Scientist: A tyrosine sits on a strand of our target, a PfkB family carbohydrate kinase from Bacillales, at a site lined with greasy side chains. The starting design is a 70-residue minibinder.

Target: MIYTCTLNTAIDMFVQMENFVTDKVNRSLYDELQPNGKGVNISIILNRLKTSSTAIGFIGGFTGKFVNDELLKLGIKTDFIEVSGDTRINVFLNSNQGEYKIVNRGPTISQNEKEELLKKINNLTNKDTLFVSGSLPMGFDSEILQYLAEPSLINKSTLVFYTSNPVLI

Starting binder: SKEKREKLLREAFKKVAEATKKDGPPKSIFDEENIPFPVILIDDGVVYPIKLTKRSFELFLKLFVKILRQ

A model of the two together, with the target as the first chain:
């Protein structure tokens, strides 16, 4: 079984402008929302390769519901942990003046929510593959990456870290 | 077999490493497709560290899925 864990899920909002001018009301030519996060993208790629997977990680609020619903529409199984804050929206604006990228923080993850994730991961077996990907959300430190890796050492599940600063023992 | 799986994984990493070199350096801080990042695979206790771009990670997934199906 393949599981894709996105530590910090997101919606990407793409905004197409002609001109982007300070101190005025600007009107876009086009905007689009897409579910995103490194692990969410892994799930979508696996689906294109006709390979079944279950997306896990953290979602919150109406924005988190959007991410979950879009994956379900594609036929991708989900098992997200719900958190009290809202899943972040990142903004990618393209204009004649240039490209602007706003990467937001996302919700803070509580200790109980971290433990719920670790419980899911500790149940994986040597027949499972886990992708752990994305930036660390608020409330995490890099030490969590060691805890996420321990089941691969004990249960010999296959693990792929796709994060900016993985730390392994 | 474990030896066959490990050999296939190392061959896949060689192909992906070659593809990552062809991506070249990032042109700017906004060129996320070509910014390399660390990926760590742990499979049956064996650790495979590698740096991949977003594009070469997609190649890795394609090769990795084929190996999982064996």

Colleague: That is target Tyr162. The binder's first strand pairs with target Leu159 and Phe161, while its second helix covers target Ile42, Ile45 and Phe131. All structures, and all verdicts on whether binding rises, falls or holds, are computed rather than measured. Each mutant is built on and compared with the template, the best design so far.

Scientist: Take asparagine in place of binder Arg5, which grazes target Thr158, and lysine in place of binder Ile42, which pairs backbones with target Leu159 and rests against it. Does binding weaken or strengthen?

Colleague: It weakens greatly in the prediction. Asn5 makes no steady contact, Lys42 loses the pairing, and the binder shifts. A charge probably suits that greasy spot poorly.

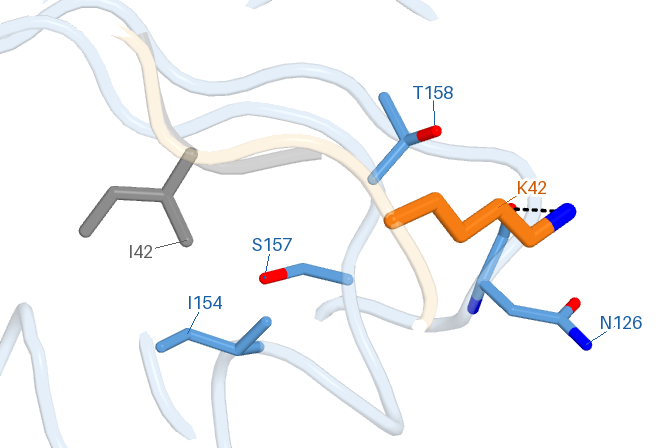
Lysine in place of binder Ile42 near target Ile154 and Thr158, with the old binder laid onto the new pose, the old side chain gray, the new orange and target residues blue. In every panel, a dashed line is a polar contact in that particular model; the text counts only contacts that most of the models share.

Scientist: Does tyrosine in place of Arg5, with alanine in place of Glu32, outperform the template? Glu32 forms a salt bridge with target Lys101.

Colleague: No, it is predicted to underperform. Neither new residue holds onto the target, and the lost charge pair is a plausible cause.

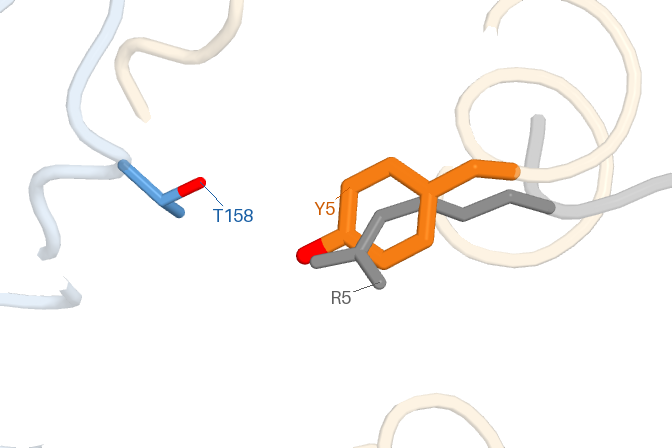
Tyrosine in place of binder Arg5, with target Thr158.

Scientist: Consider asparagine in place of binder Ile42, the partner of target Leu159, and lysine in place of Glu58, which lies against target Ile45. Does the modelled complex tighten or loosen?

Colleague: It loosens. Asn42 hydrogen-bonds to target Thr158, but the binder shifts and the strand pairing breaks. Lys58 also sits near the like charge of target Arg48, so either change could hurt.

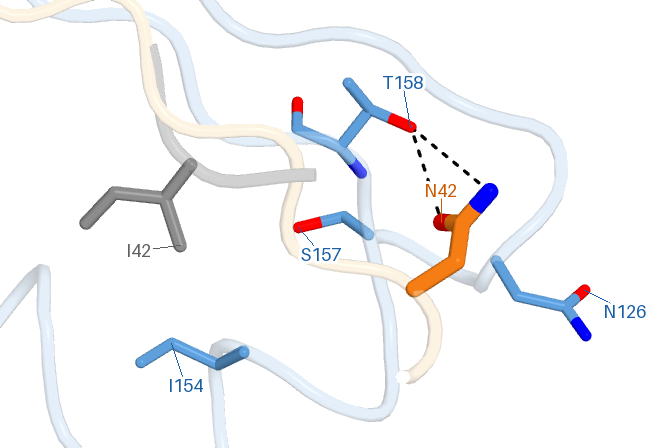
Asparagine in place of binder Ile42 near target Ile154 and Thr158, with the old binder laid onto the new pose.

Scientist: Explain the effect of tyrosine in place of Leu41, which brushes target residues 158 to 160, and proline in place of Glu58, beside target Ile45.

Colleague: They erode predicted binding. Tyr41 settles against target Thr158 and Val160, but Pro58 loses target Ile45. Proline lacks a backbone hydrogen-bond donor and may disturb the helix.

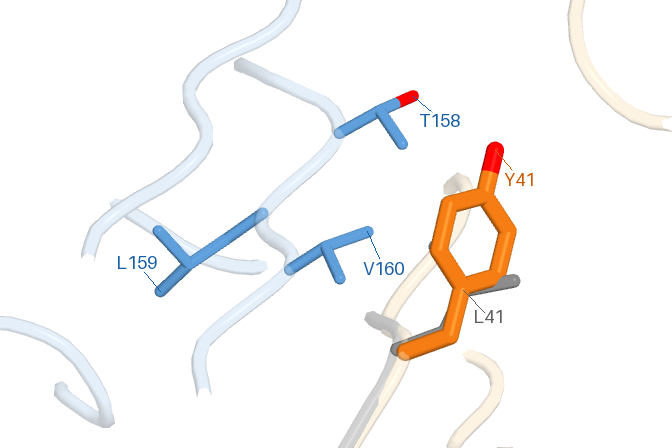
Tyrosine in place of binder Leu41, with target Thr158, Leu159 and Val160.

Scientist: Ile40 pairs with target Phe161 and touches target Leu168. Does lysine in place of Ile40, with methionine in place of Glu58, weaken or strengthen binding?

Colleague: Neither; predicted binding is about steady, and the template stays. Lys40 keeps the pairing and hydrogen-bonds to the backbone of target Leu168, while Met58 still meets target Ile45. Preserving those footholds may be enough.

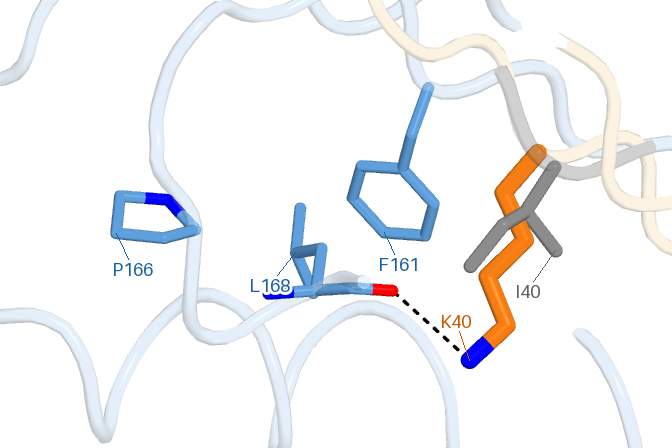
Lysine in place of binder Ile40, with target Phe161, Pro166 and Leu168.

Scientist: Phe57 nestles against target Ile42, Phe131 and Tyr162. Does methionine in place of Phe57 beat the template?

Colleague: No, it is computed to be on par, so Phe57 stays. Methionine gives up target Phe131 but keeps the others, suggesting a long, flexible nonpolar chain can replace the ring.

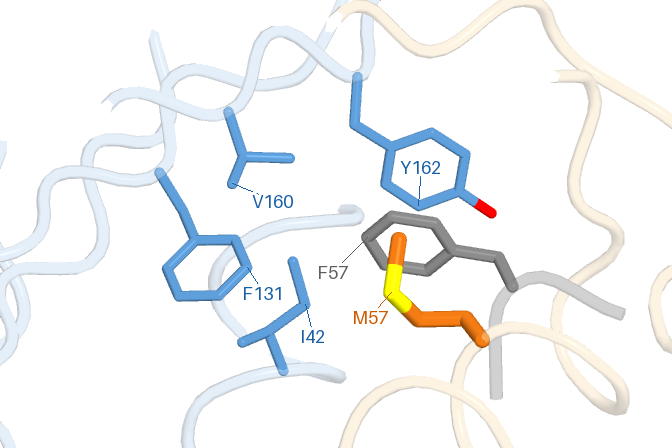
Methionine in place of binder Phe57, with target Ile42, Phe131, Val160 and Tyr162.

Scientist: Leu52, on the binder's second strand, has no steady target contact. Does alanine in place of Leu52 tighten or loosen the modelled complex?

Colleague: It tightens it, and this becomes the template. Ala52 only skims target Tyr162, while binder Ser28 and Ile29 gain hydrogen bonds to target Glu99. The effect looks indirect; the alanine's own contacts don't explain it.

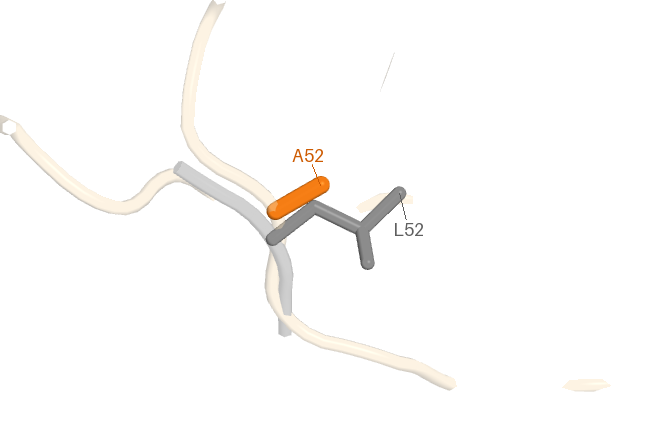
Alanine in place of binder Leu52, with no target residue near enough to draw.

Scientist: Phe37 now touches target Lys38, Tyr162 and Ser164, and Lys54 grazes target Asn41 and Tyr162. What do methionine in place of Phe37 and proline in place of Lys54 do?

Colleague: They boost predicted binding, and both join the template. Met37 rests on target Ser164, Pro54 skims target Tyr162, and binder Glu33 gains a salt bridge with target Lys38. Proline may steady the start of the helix, but the credit can't be divided.

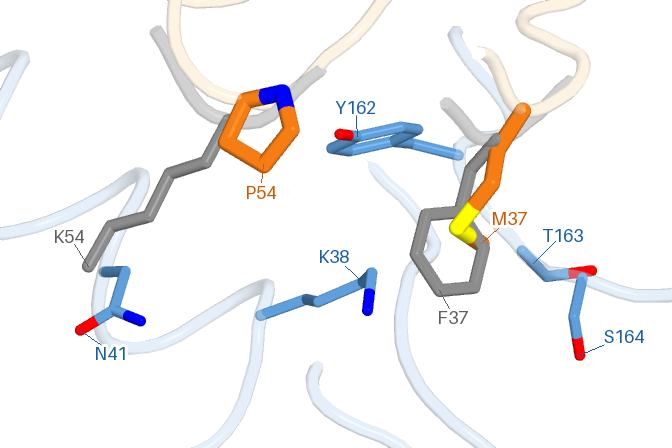
Methionine in place of binder Phe37 and proline in place of Lys54, with target Lys38, Asn41, Tyr162 and Ser164.

Scientist: Phe30 touches target Phe92, Leu93, Asn94 and Glu99, and Pro38 touches target Pro166. Do leucine in place of Phe30 and glutamate in place of Pro38 weaken or strengthen binding?

Colleague: They strengthen it in the model, and both are carried forward. Leu30 keeps most of the ring's contacts, Met37 spreads onto target Tyr162 and Thr163, and Glu38 forms a backbone hydrogen bond with that threonine. Unlike proline, glutamate has an amide hydrogen, which probably extends the strand pairing.

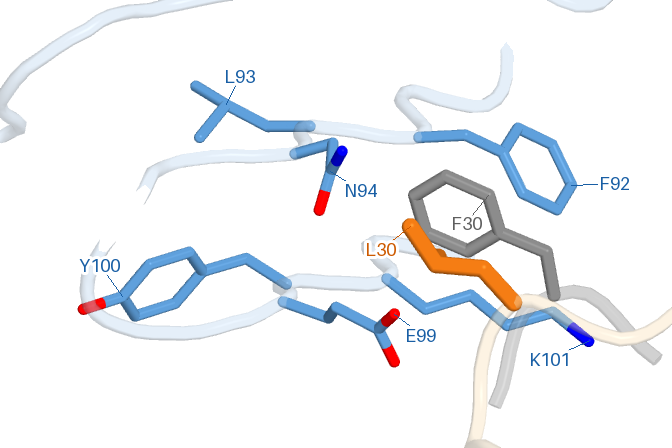
Leucine in place of binder Phe30, with target Phe92, Asn94 and Glu99.

Scientist: Gly45 brushes target Lys156, and Phe64 lies on target Thr129, Phe131 and Thr158. Does tyrosine in place of each outperform the template?

Colleague: No, it falls far behind in the prediction. Tyr45 hydrogen-bonds to the backbone of target Leu153 and Tyr64 to target Thr129, yet Glu38 loses its pairing. The extra bulk may unseat the binder.

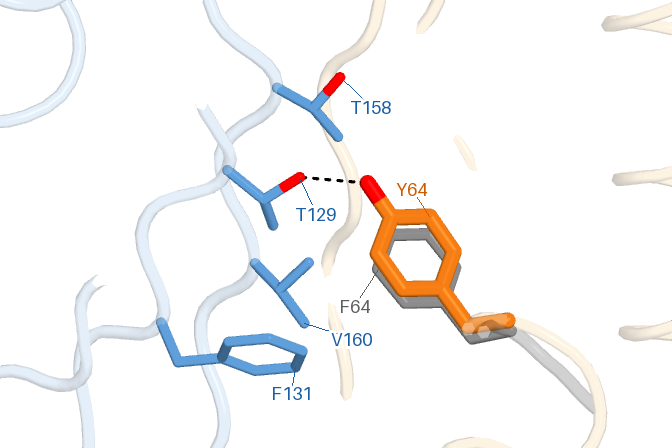
Tyrosine in place of binder Phe64, with target Thr129, Phe131, Thr158 and Val160.

Scientist: Ile40 now touches target Phe161 and Val167; Phe57 covers target Ile42, Phe131, Val160 and Tyr162. Do methionine in place of Ile40 and valine in place of Phe57 tighten or loosen the modelled complex?

Colleague: They loosen it. Met40 stays paired but loses target Val167, and Val57 retains only target Tyr162. Valine is probably too short for that patch.

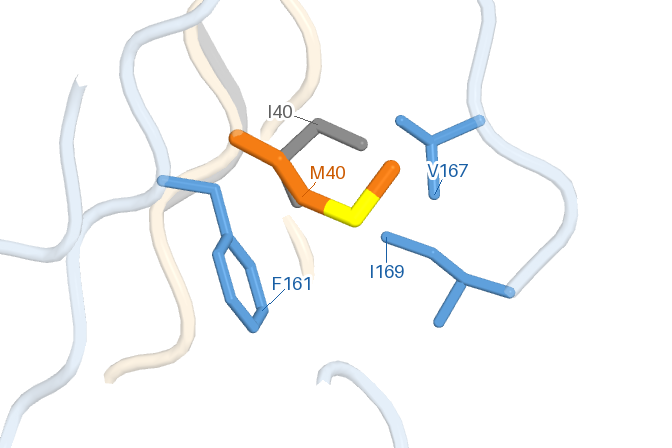
Methionine in place of binder Ile40, with target Phe161, Val167 and Ile169.

Scientist: Explain the effect of tyrosine in place of Phe60, which skims target Val160, and glutamate in place of Leu68, which contacts target Ile2.

Colleague: They sharply erode predicted binding. Tyr60 leans more firmly on target Val160, but Glu68 loses its contact and Glu38 its pairing. Both changes bring polar groups to greasy surroundings, a likely cost.

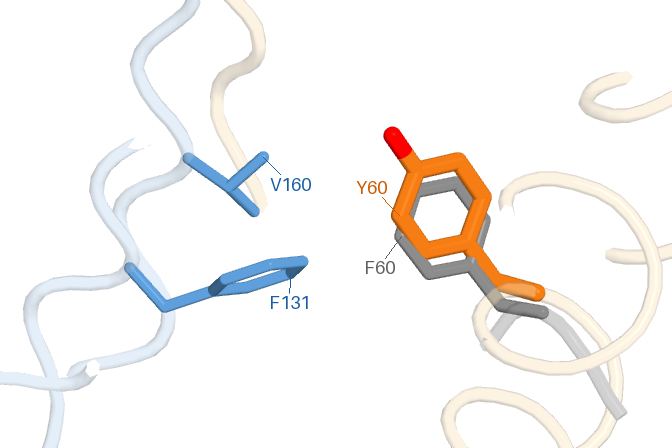
Tyrosine in place of binder Phe60, with target Phe131 and Val160.

Scientist: Met37 spans target Lys38, Tyr162, Thr163 and Ser164. Does valine in place of Met37 weaken or strengthen binding?

Colleague: It is predicted to weaken it. Only the contact with target Tyr162 survives, so methionine's reach seems useful.

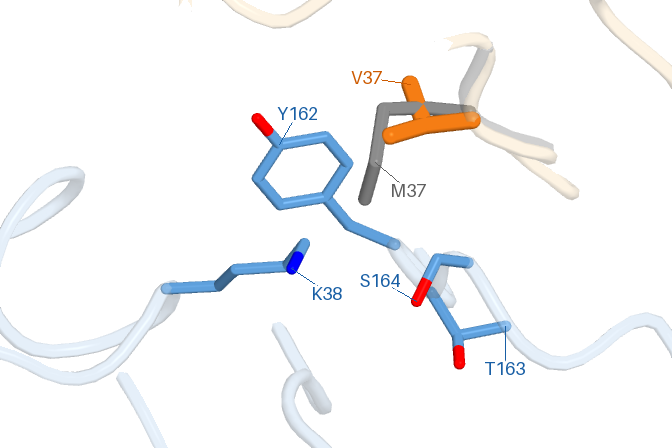
Valine in place of binder Met37, with target Lys38, Tyr162, Thr163 and Ser164.

Scientist: Does isoleucine in place of Phe57, on the patch around target Phe131, with serine in place of Leu68, beside target Ile2, beat the template?

Colleague: No, it underperforms in the model. Ile57 holds only target Tyr162, and Ser68 lets go of target Ile2. Both probably leave nonpolar surface uncovered.

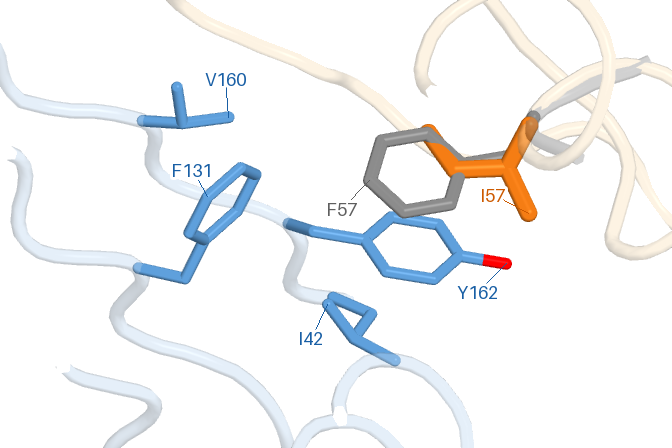
Isoleucine in place of binder Phe57, with target Ile42, Phe131, Val160 and Tyr162.

Scientist: Glu38 pairs with target Thr163. Does proline in place of Glu38, restoring the original, tighten or loosen the modelled complex?

Colleague: It loosens it. The backbone bond disappears, and some binder loop contacts with target Glu99 and Phe92 go too. This lone change supports the value of a backbone donor here.

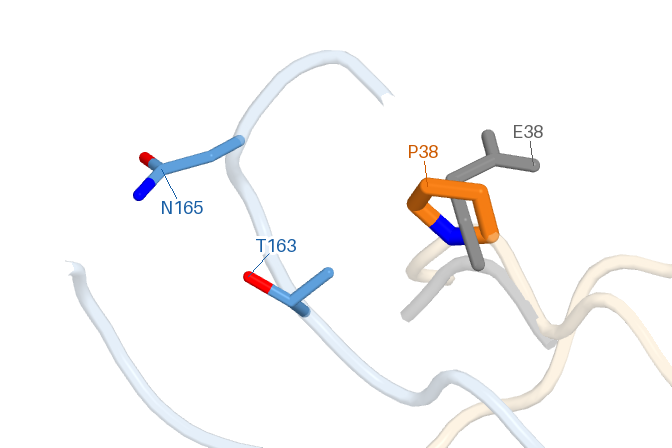
Proline in place of binder Glu38, with target Thr163 and Asn165.

Scientist: Pro54 just grazes target Tyr162. How does methionine in place of Pro54 affect binding?

Colleague: It erodes predicted binding. Met54 merely brushes target Asn41 and Ile45. Such faint contacts explain little; proline may help by shaping the binder.

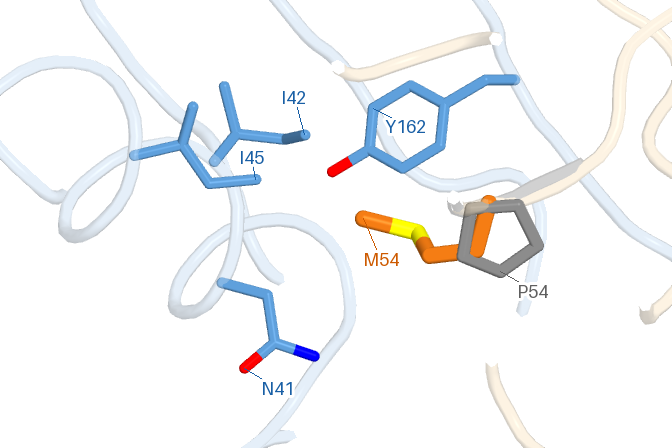
Methionine in place of binder Pro54, with target Asn41, Ile42, Ile45 and Tyr162.

Scientist: Take tyrosine in place of Phe57, against target Phe131 and its neighbors, and glutamine in place of Glu58, against target Ile45. Weaker or stronger?

Colleague: Much weaker, by prediction. Gln58 keeps its contact, but Tyr57 loses target Phe131 and Leu68 leaves target Ile2. Methionine lost that phenylalanine harmlessly, so I suspect the added hydroxyl, though glutamine may contribute.

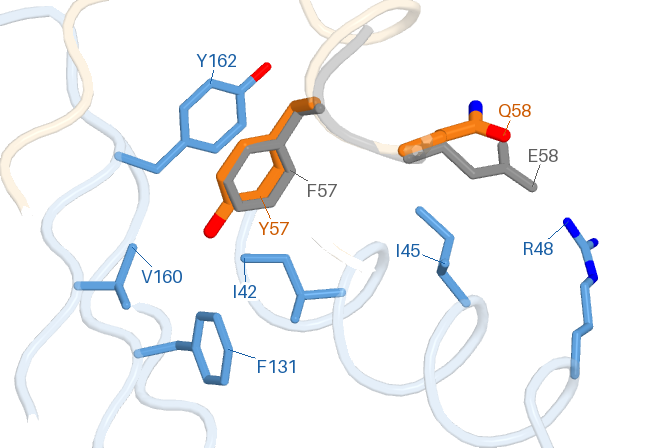
Tyrosine in place of binder Phe57 and glutamine in place of Glu58, with target Ile42, Ile45, Phe131 and Tyr162.

Scientist: Ile29 rests on target Glu99 and Tyr100. Does glutamate in place of Ile29 outperform the template?

Colleague: No, predicted binding is about level, and Ile29 stays. Glu29 makes no steady contact and neighboring loop contacts thin out, so this edge seems forgiving.

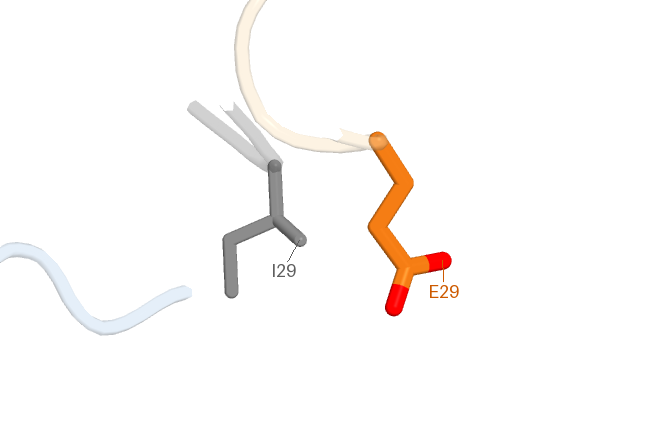
Glutamate in place of binder Ile29, with the old binder laid onto the new pose and no target residue near enough to draw.

Scientist: Which design comes out best overall?

Colleague: The template carrying Leu30, Met37, Glu38, Ala52 and Pro54. It is predicted to bind far better than the start, with a confidently modelled interface.

Final binder: SKEKREKLLREAFKKVAEATKKDGPPKSILDEENIPMEVILIDDGVVYPIKATPRSFELFLKLFVKILRQ

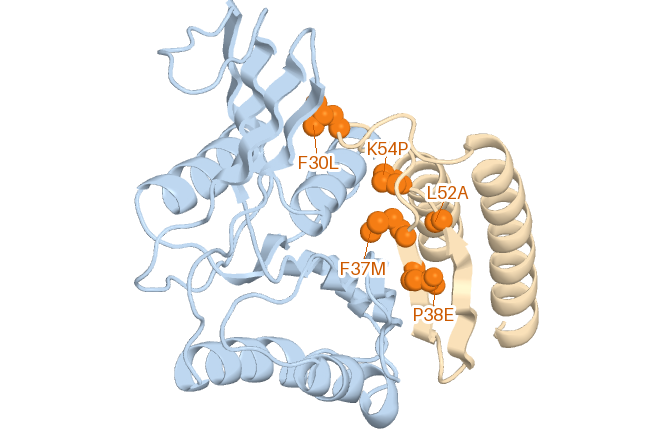
The whole final complex, target pale blue and binder pale orange, with side chains that differ from the start as orange spheres.

Scientist: So what does this target want from a binder?

Colleague: The predictions favor a strand pairing through binder positions 38, 40 and 42 with target Thr163, Phe161 and Leu159, with a backbone donor at 38, isoleucine at 42 and methionine's reach at 37. On the helix, they favor phenylalanine or methionine at 57, with nonpolar Leu61, Phe64 and Leu68 covering the surface from target Ile45 across Phe131 to Ile2. They also favor small Ala52, rigid Pro54 and keeping Glu32 opposite target Lys101.

They disfavor proline at binder position 38 and valine at 37. With less certainty, since those changes come in pairs, they argue against polar residues at 42 or 68, proline at 58, short branched chains at 57, and tyrosine in place of the helix's phenylalanines.